# Nanobody side chains at the surface of a Sel1 repeat protein

The target was a Sel1 repeat family protein from Jiella.

Target sequence: MDIQGFLASVENGGAYVEADLLVDLGMRAALGRDGGVDLVSAHMYFNLADRKGAAGAAVYRQDVAQQMTRAEIVQALKAARHWLSLH

Starting nanobody, numbered sequentially along the chain: QVQLQESGGGLVQPGGSLRLSCAASGTTIRGRPMGWYRQAPGKERELVASITSRDRPMYAESVEGRFTISRDNVKNTLYLQMNSLKPEDTAMYYCRDYRYASWGQGTQVTVSS

Here is the predicted structure of the unmutated complex.
Amino acid sequence: MDIQGFLASVENGGAYVEADLLVDLGMRAALGRDGGVDLVSAHMYFNLADRKGAAGAAVYRQDVAQQMTRAEIVQALKAARHWLSLH
Amino acid sequence: QVQLQESGGGLVQPGGSLRLSCAASGTTIRGRPMGWYRQAPGKERELVASITSRDRPMYAESVEGRFTISRDNVKNTLYLQMNSLKPEDTAMYYCRDYRYASWGQGTQVTVSS
Repeated sequence: MDIQGFLASVENGGAYVEADLLVDLGMRAALGRDGGVDLVSAHMYFNLADRKGAAGAAVYRQDVAQQMTRAEIVQALKAARHWLSLH
Repeated sequence: QVQLQESGGGLVQPGGSLRLSCAASGTTIRGRPMGWYRQAPGKERELVASITSRDRPMYAESVEGRFTISRDNVKNTLYLQMNSLKPEDTAMYYCRDYRYASWGQGTQVTVSS
């Protein structure tokens, strides 16, 4: 299932539902379900989930960051800022 | 007080099976994204399997087809059924609920001939 299909399957809702969706997307990226492990996207999604109030999302973000280079972390932070500018 | 307690690990031969349990107390796990992680000696902790808020399982490629994550909302317990175990599956296994920052003690799985 691609990201578009996954988003379509989530109930319309408030910050709780959206934050859980972002955690799910982060886990999907970290597990490699969309064409290989993508820690940059996982970090971005966990960062966004944390900003949306998902308690503990910072823990998942920190866990993946330990496997990432500094350049990858910078890339993930830029992606999160870009995502927030569009939404 | 919220606790997640892992159990069910042990020593098995290659090709063997184990079922890990993650019993939750002080909270309910219904509808919560959760996962199983493992940490092998000298390696970073890695996500192995997750279950979404809608109970959809997802697996790392290395365990797809061999491991099954499931949740029993009545017993408030998360499971990891591990079949066709390989030496590279040897690790300390932890369950995780993203609402909580701490790790449990984990349960050791050792696959050796």

All structures and binding changes described here came from computation, and none was measured at the bench.

## The CDR2 and CDR3 contact surface

The first mutant combined Tyr59Phe in CDR2 with Tyr98Arg in CDR3. Its binding was expected to be weaker than that of the template, the best design so far, here the starting nanobody. Binder Tyr59 had made a backbone hydrogen bond to target Arg33, and Tyr98 had packed against target Tyr60. Phenylalanine could in principle keep a backbone bond, which cast suspicion on the arginine, but the mutant gave no reliable bound structure to check.

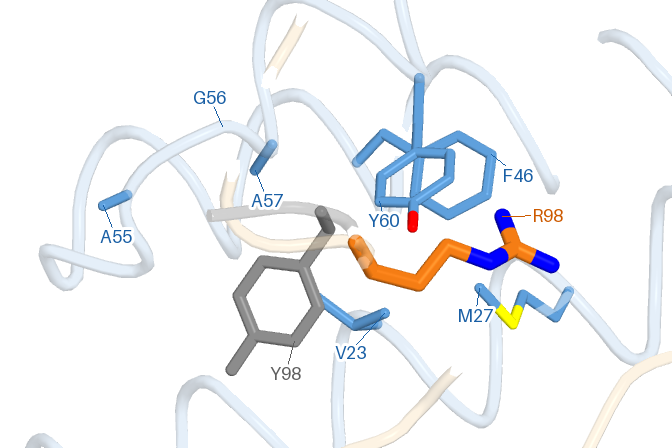
Tyr98Arg overlaid on the template's pose near target Met27, Gly56 and Tyr60, with the old side chain gray, the new one orange and target residues blue. These views use one predicted model apiece and draw its polar contacts as dashes; some don't hold up in repeat predictions, and the text doesn't count them.

With Tyr59Val in CDR2, the predicted association was on par with the template's, and the template was kept. Valine made the same backbone hydrogen bond to target Arg33. A bond made by the main chain can survive a large change of side chain, and the ring appeared dispensable.

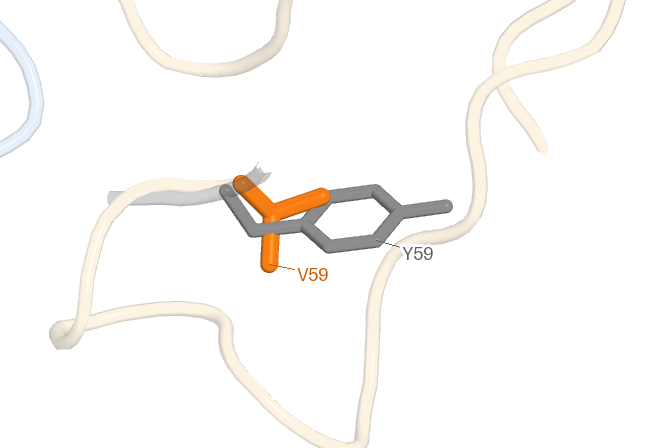
Tyr59Val, with no target residue close enough to be drawn.

In the presence of Ser50Asn, Thr52Ala and Ser53Glu in CDR2 and Arg96Tyr in CDR3, modelled binding appeared diminished. Binder Thr52 had rested against target Asp24, while Ser53 had no regular partner. Ser50 had grazed target Met27 and Leu31, and Arg96 had grazed target Val59 and Asp63. Removing a positive charge near an aspartate may have hurt, but the complex was too uncertain to single out a cause.

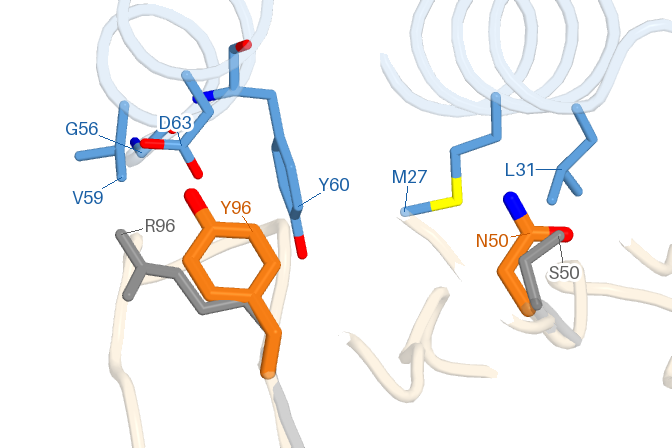
Arg96Tyr and Ser50Asn overlaid on the template's pose, near target Met27, Leu31, Val59 and Asp63.

The mutant with Pro33Val in CDR1, Ser50Leu in CDR2, and Arg99Lys and Tyr100Leu in CDR3 probably bound worse, by prediction. These binder positions had contributed little contact: Pro33 brushed target Tyr60, Tyr100 brushed target Val59, Ser50 lay lightly against the target, and Arg99 had no consistent partner. No dependable pose emerged, so the loss could not be assigned.

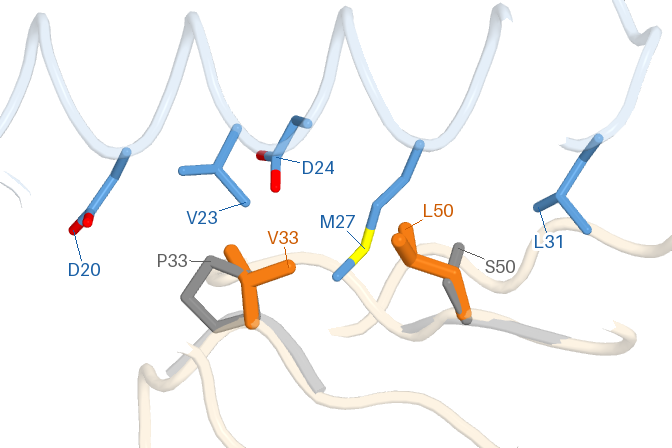
Pro33Val and Ser50Leu overlaid on the template's pose, near target Val23, Asp24, Met27 and Leu31.

The computed effect of Ser50Leu alone was detrimental. Leucine might seem a natural partner for target Met27 and Leu31, which the serine only skimmed, yet the mutant had no convincing docked arrangement. A light contact need not mean an empty pocket, and this position may have had room only for a small residue.

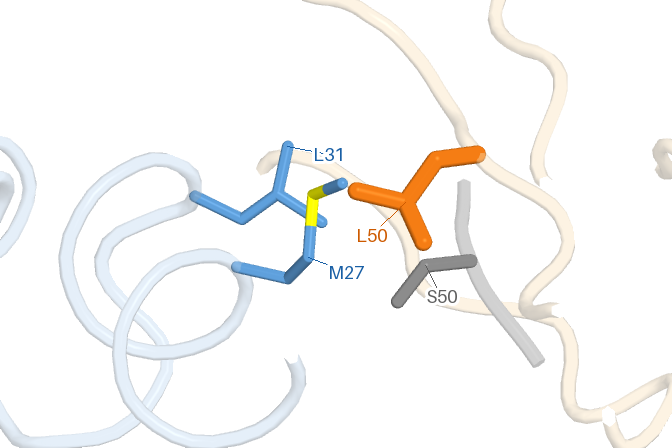
Ser50Leu beside target Met27 and Leu31.

For the mutant carrying Ser50Leu, Thr52Asn, Arg56Ile and Tyr98Ile, binding was expected to be weaker than the template's. It altered the binder residues that had packed on target Asp24 and Tyr60, along with CDR2 Arg56, which had just reached target Phe6. Its placement was unresolved. Since Ser50Leu had been unfavorable alone, little could be learned about the other mutations.

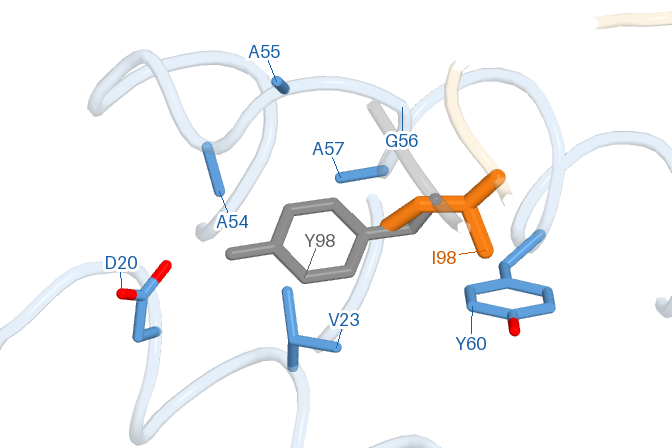
Tyr98Ile near target Val23, Ala55, Gly56 and Tyr60.

With Tyr98Arg alone, association was disfavored in the prediction. Binder Tyr98 had offered a broad ring to target Tyr60, whereas arginine brought a flexible, charged chain, and no trustworthy pose was found. Arginine can stack on aromatic rings, but here it apparently made a poor substitute. This mutation could have accounted for the first mutant's result.

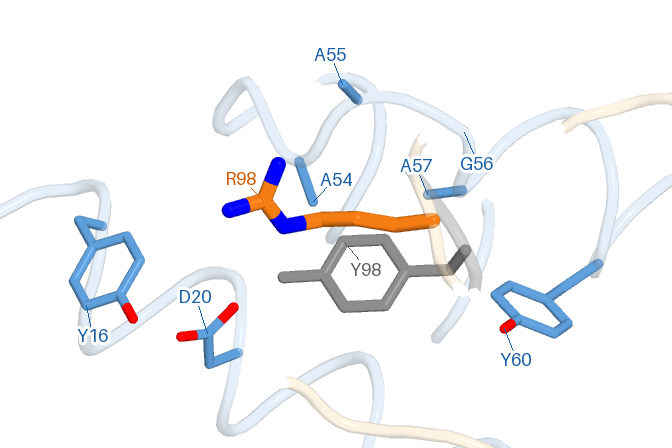
Tyr98Arg overlaid on the template's pose, near target Asp20, Ala55, Gly56 and Tyr60.

## Around the target's Met27 and Arg28

In the presence of Met58Phe in CDR2, predicted binding appeared reduced. The binder's methionine had lain against Arg28 on a target helix, and the mutant could not be placed with confidence. Phenylalanine kept the hydrophobic character, but its rigid ring perhaps could not follow the surface as methionine did.

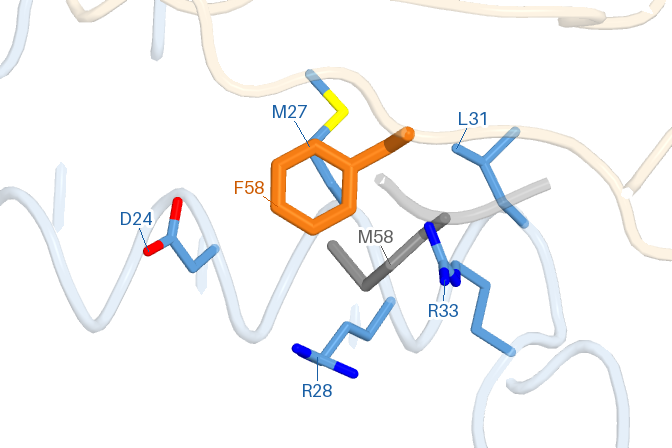
Met58Phe among target Asp24, Met27, Arg28 and Leu31.

The mutant with Pro33Lys and Met34Trp in CDR1 and Arg96Met and Tyr98Ile in CDR3 was predicted to bind less well. It gave up the binder ring that had packed on target Tyr60 and the charge near target Asp63. It also put a lysine where Pro33 had brushed Tyr60, and enlarged Met34, which had no lasting target contact. Without a credible complex, these effects could not be separated.

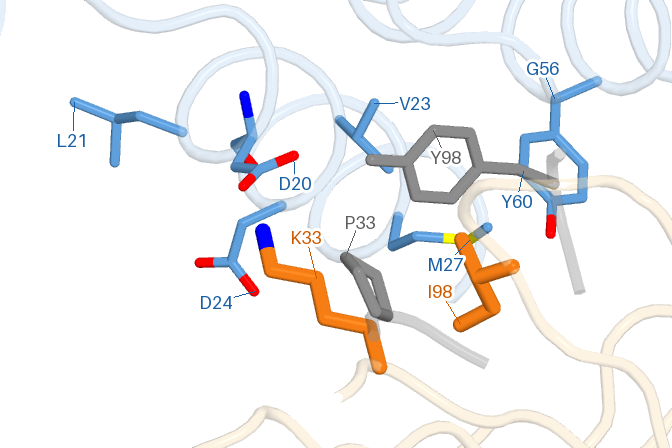
Tyr98Ile and Pro33Lys near target Val23, Met27, Gly56 and Tyr60.

The modelled effect of Met58Val was unfavorable, and again no clear pose replaced the one in which binder Met58 met target Arg28. Both a short, branched residue and a bulky ring had now fallen behind methionine. This suggested that reach and flexibility mattered here, beyond hydrophobicity alone.

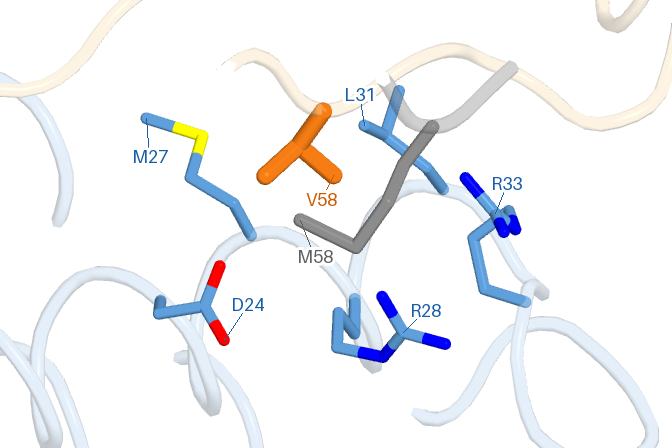
Met58Val among target Asp24, Met27, Arg28 and Leu31.

For the CDR2 mutant with Ser50Phe, Ser53Pro, Arg56Asn and Tyr59Phe, the expectation was weaker binding. A ring replaced the small serine beside target Met27 and Leu31, and proline restricted the backbone at a position with no firm contact. The binding mode was uncertain, including the fate of the contacts to target Phe6 and Arg33. Crowding at binder position 50 would fit the Ser50Leu result, though it was not isolated.

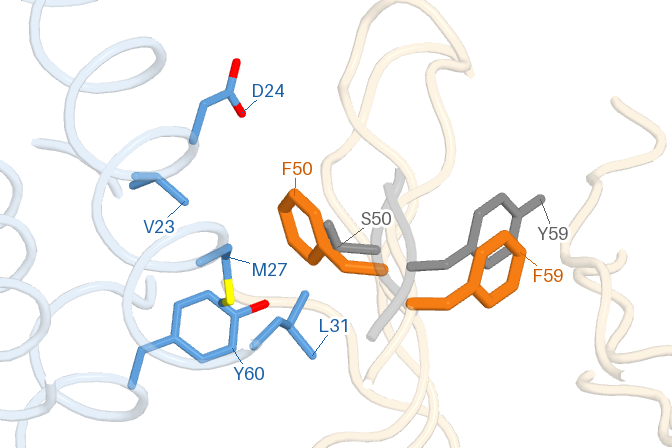
Ser50Phe and Tyr59Phe, with target Asp24, Met27, Leu31 and Tyr60.

With Arg56Ser, the computed association was about level with the template's, so the starting design stayed in place. The binder's faint contact with target Phe6 disappeared and serine found no new partner. In this pose, the arginine apparently contributed little.

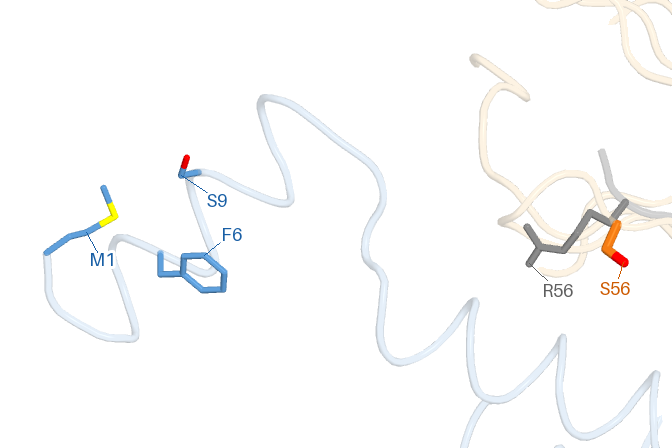
Arg56Ser near target Met1, Phe6 and Ser9.

## CDR1 and the surface around the target's Tyr60

In the presence of Arg32Asn in CDR1, predicted binding appeared greatly enhanced, and this mutant became the template. Neither residue at position 32 held a steady contact with the target. The gains lay elsewhere: binder Pro33 packed against target Ala55, Arg54 formed a salt bridge with target Asp20, and Met58 reached target Leu31. The effect was presumably indirect, perhaps through loop shape or reduced positive charge, but the contacts did not reveal how.

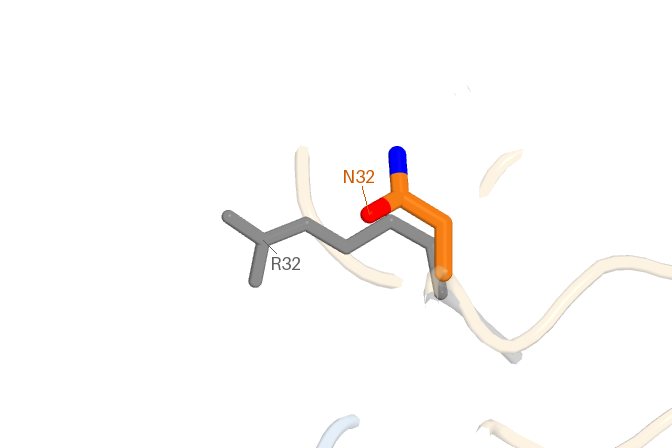
Arg32Asn with the old binder overlaid on the new pose and no target residue near enough to be drawn.

The mutant with Tyr59Phe and Tyr98Phe probably bound better, according to the model, and both mutations were carried forward. Binder Phe59 kept the backbone bond to target Arg33, and Phe98 packed on target Val59 and Tyr60, as the tyrosine did in the template. The unchanged contacts did not explain the gain. Shedding a hydroxyl can make a ring cheaper to bury, but neither mutation could be credited separately.

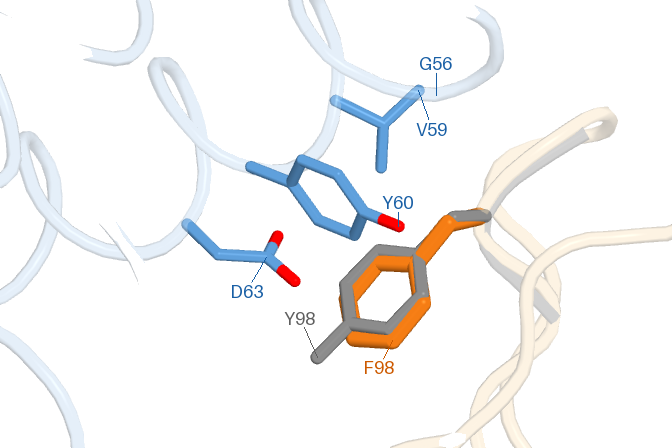
Tyr98Phe beside target Gly56, Val59, Tyr60 and Asp63.

The predicted effect of Phe98Trp was strongly detrimental, and the template was retained. Tryptophan stayed on target Tyr60, reached Met27 and formed a hydrogen bond to Asp63, but it left target Val59. Binder Pro33 also lost target Ala55, and Ser50 lost Met27. In this background the larger ring seemed to gain its new contacts by disturbing its neighbors.

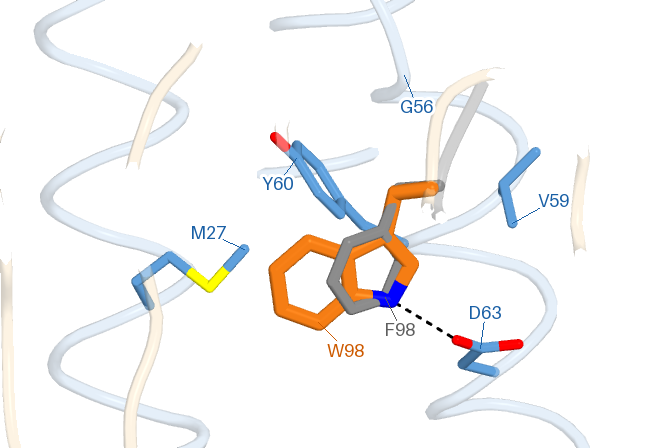
Phe98Trp among target Met27, Val59, Tyr60 and Asp63.

For the mutant combining Thr52Ser, Phe59Val, Phe98Trp and Tyr100Thr, binding was expected to be stronger than the template's, and all four were kept. Trp98 again reached target Met27 and bonded to Asp63, but now held both target Val59 and Tyr60. Binder Val59 preserved the bond to target Arg33, and framework Glu61 gained a backbone-to-backbone hydrogen bond with target Leu31. The Pro33 and Ser50 contacts were lost as before.

Binder positions 52 and 100 had no steady target contact before or after. Even so, the three accompanying mutations together turned a large predicted loss into a gain. Their smaller side chains may have let the binder settle around the tryptophan, although which mattered was unknown.

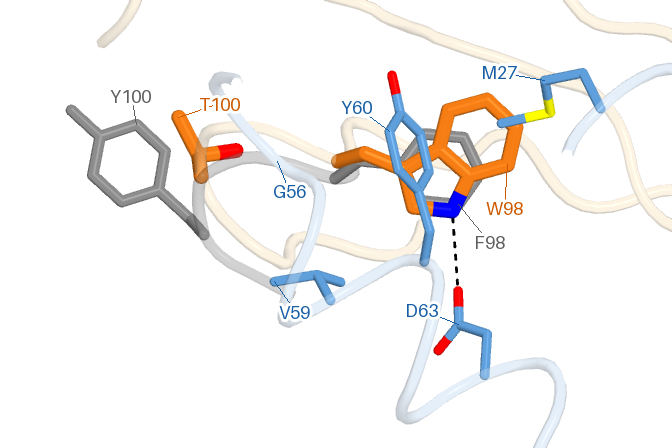
Phe98Trp and Tyr100Thr, with target Met27, Val59, Tyr60 and Asp63.

With Pro33Leu in CDR1, association was favored in the prediction, and the mutant became the template. Proline had packed only against target Tyr60, whereas leucine also reached Val23 and Gly56, plausibly filling a nonpolar hollow. Binder Leu47 gained packing on target Ala30 and Tyr60, and Ser50 returned to Met27. These gains apparently outweighed the loss of binder Tyr37's hydrogen bond to target Asp63 and of Trp98's contact with Met27.

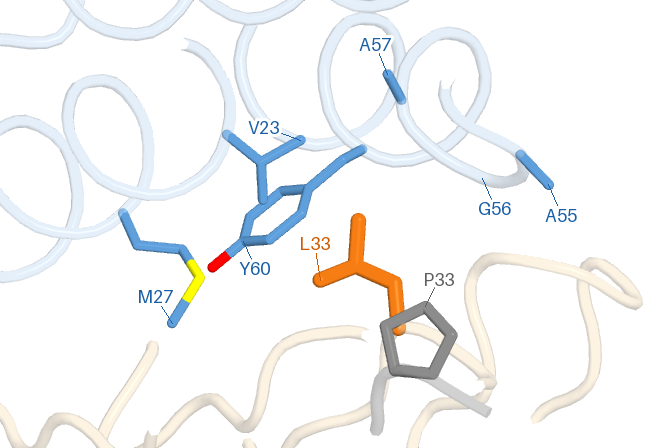
Pro33Leu among target Val23, Met27, Gly56 and Tyr60.

In the presence of Ser50Phe, Ser52Lys, Arg54Tyr and Trp98Val, modelled binding appeared sharply diminished. Binder Phe50 packed on target Met27 and Leu31 but lacked the serine's hydrogen bond to Tyr60. Lys52 traded packing on Met27 for a salt bridge to target Asp20, while Tyr54 lost the arginine's hold on that aspartate. Val98 kept target Gly56 and Tyr60 but gave up Val59 and Asp63.

Binder Tyr37 regained its bond to Asp63, but Leu33 lost Gly56 and Leu47 lost Ala30 and Tyr60. The replacement polar contacts seemed unable to offset such widespread losses, and no single mutation could be blamed.

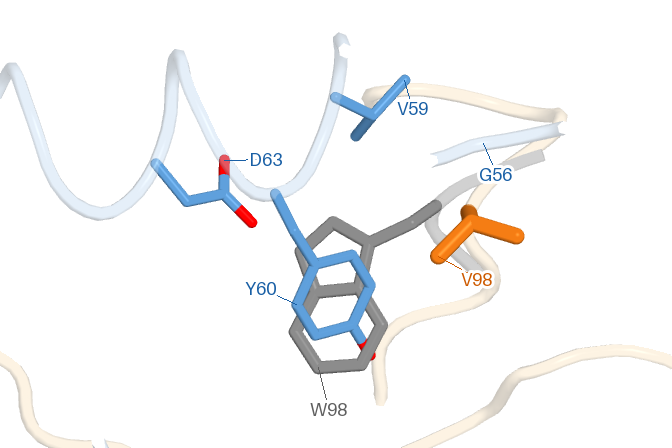
Trp98Val beside target Gly56, Val59, Tyr60 and Asp63.

## The interface as a whole

The best design carried Arg32Asn, Pro33Leu, Thr52Ser, Tyr59Val, Tyr98Trp and Tyr100Thr. It was predicted to bind far better than the starting nanobody, with a confidently modelled interface.

Final sequence: QVQLQESGGGLVQPGGSLRLSCAASGTTIRGNLMGWYRQAPGKERELVASISSRDRPMVAESVEGRFTISRDNVKNTLYLQMNSLKPEDTAMYYCRDWRTASWGQGTQVTVSS

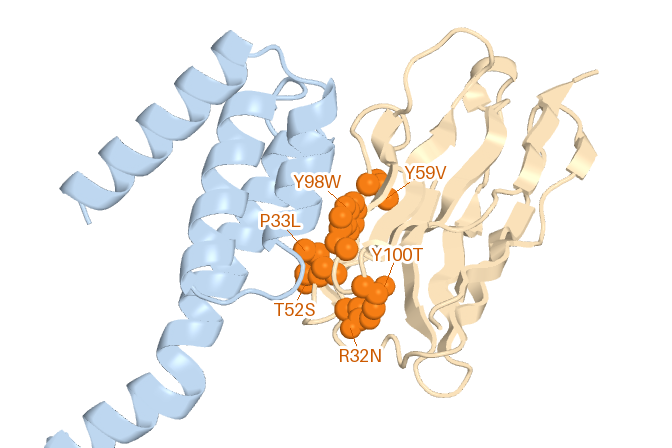
The final complex, with the target pale blue, the binder pale orange and the side chains changed from the start as orange spheres.

The predictions favored nonpolar coverage of the target's helices around Met27, Leu31, Val59 and Tyr60, supplied largely by binder Leu33, Leu47, Met58 and Trp98. Position 58 did best with flexible methionine. Position 98 favored an aromatic ring, with tryptophan helping only alongside smaller residues elsewhere. Small serines at binder positions 50 and 52 fitted against target Met27, and asparagine was much preferred to arginine at 32.

Around this core, the favored design paired binder Arg54, Arg56 and Arg96 with target Asp20, Asp24 and Asp63, respectively, and Glu64 with target Arg33, although these salt bridges were not individually tested in that design. Binder Arg45, Val59 and Glu61 added backbone hydrogen bonds, and position 59 accepted a ring or a valine. The predictions argued against bulk at binder position 50, phenylalanine or valine at 58, arginine at 98, and enlarging the ring at 98 without regard to the rest of the binder.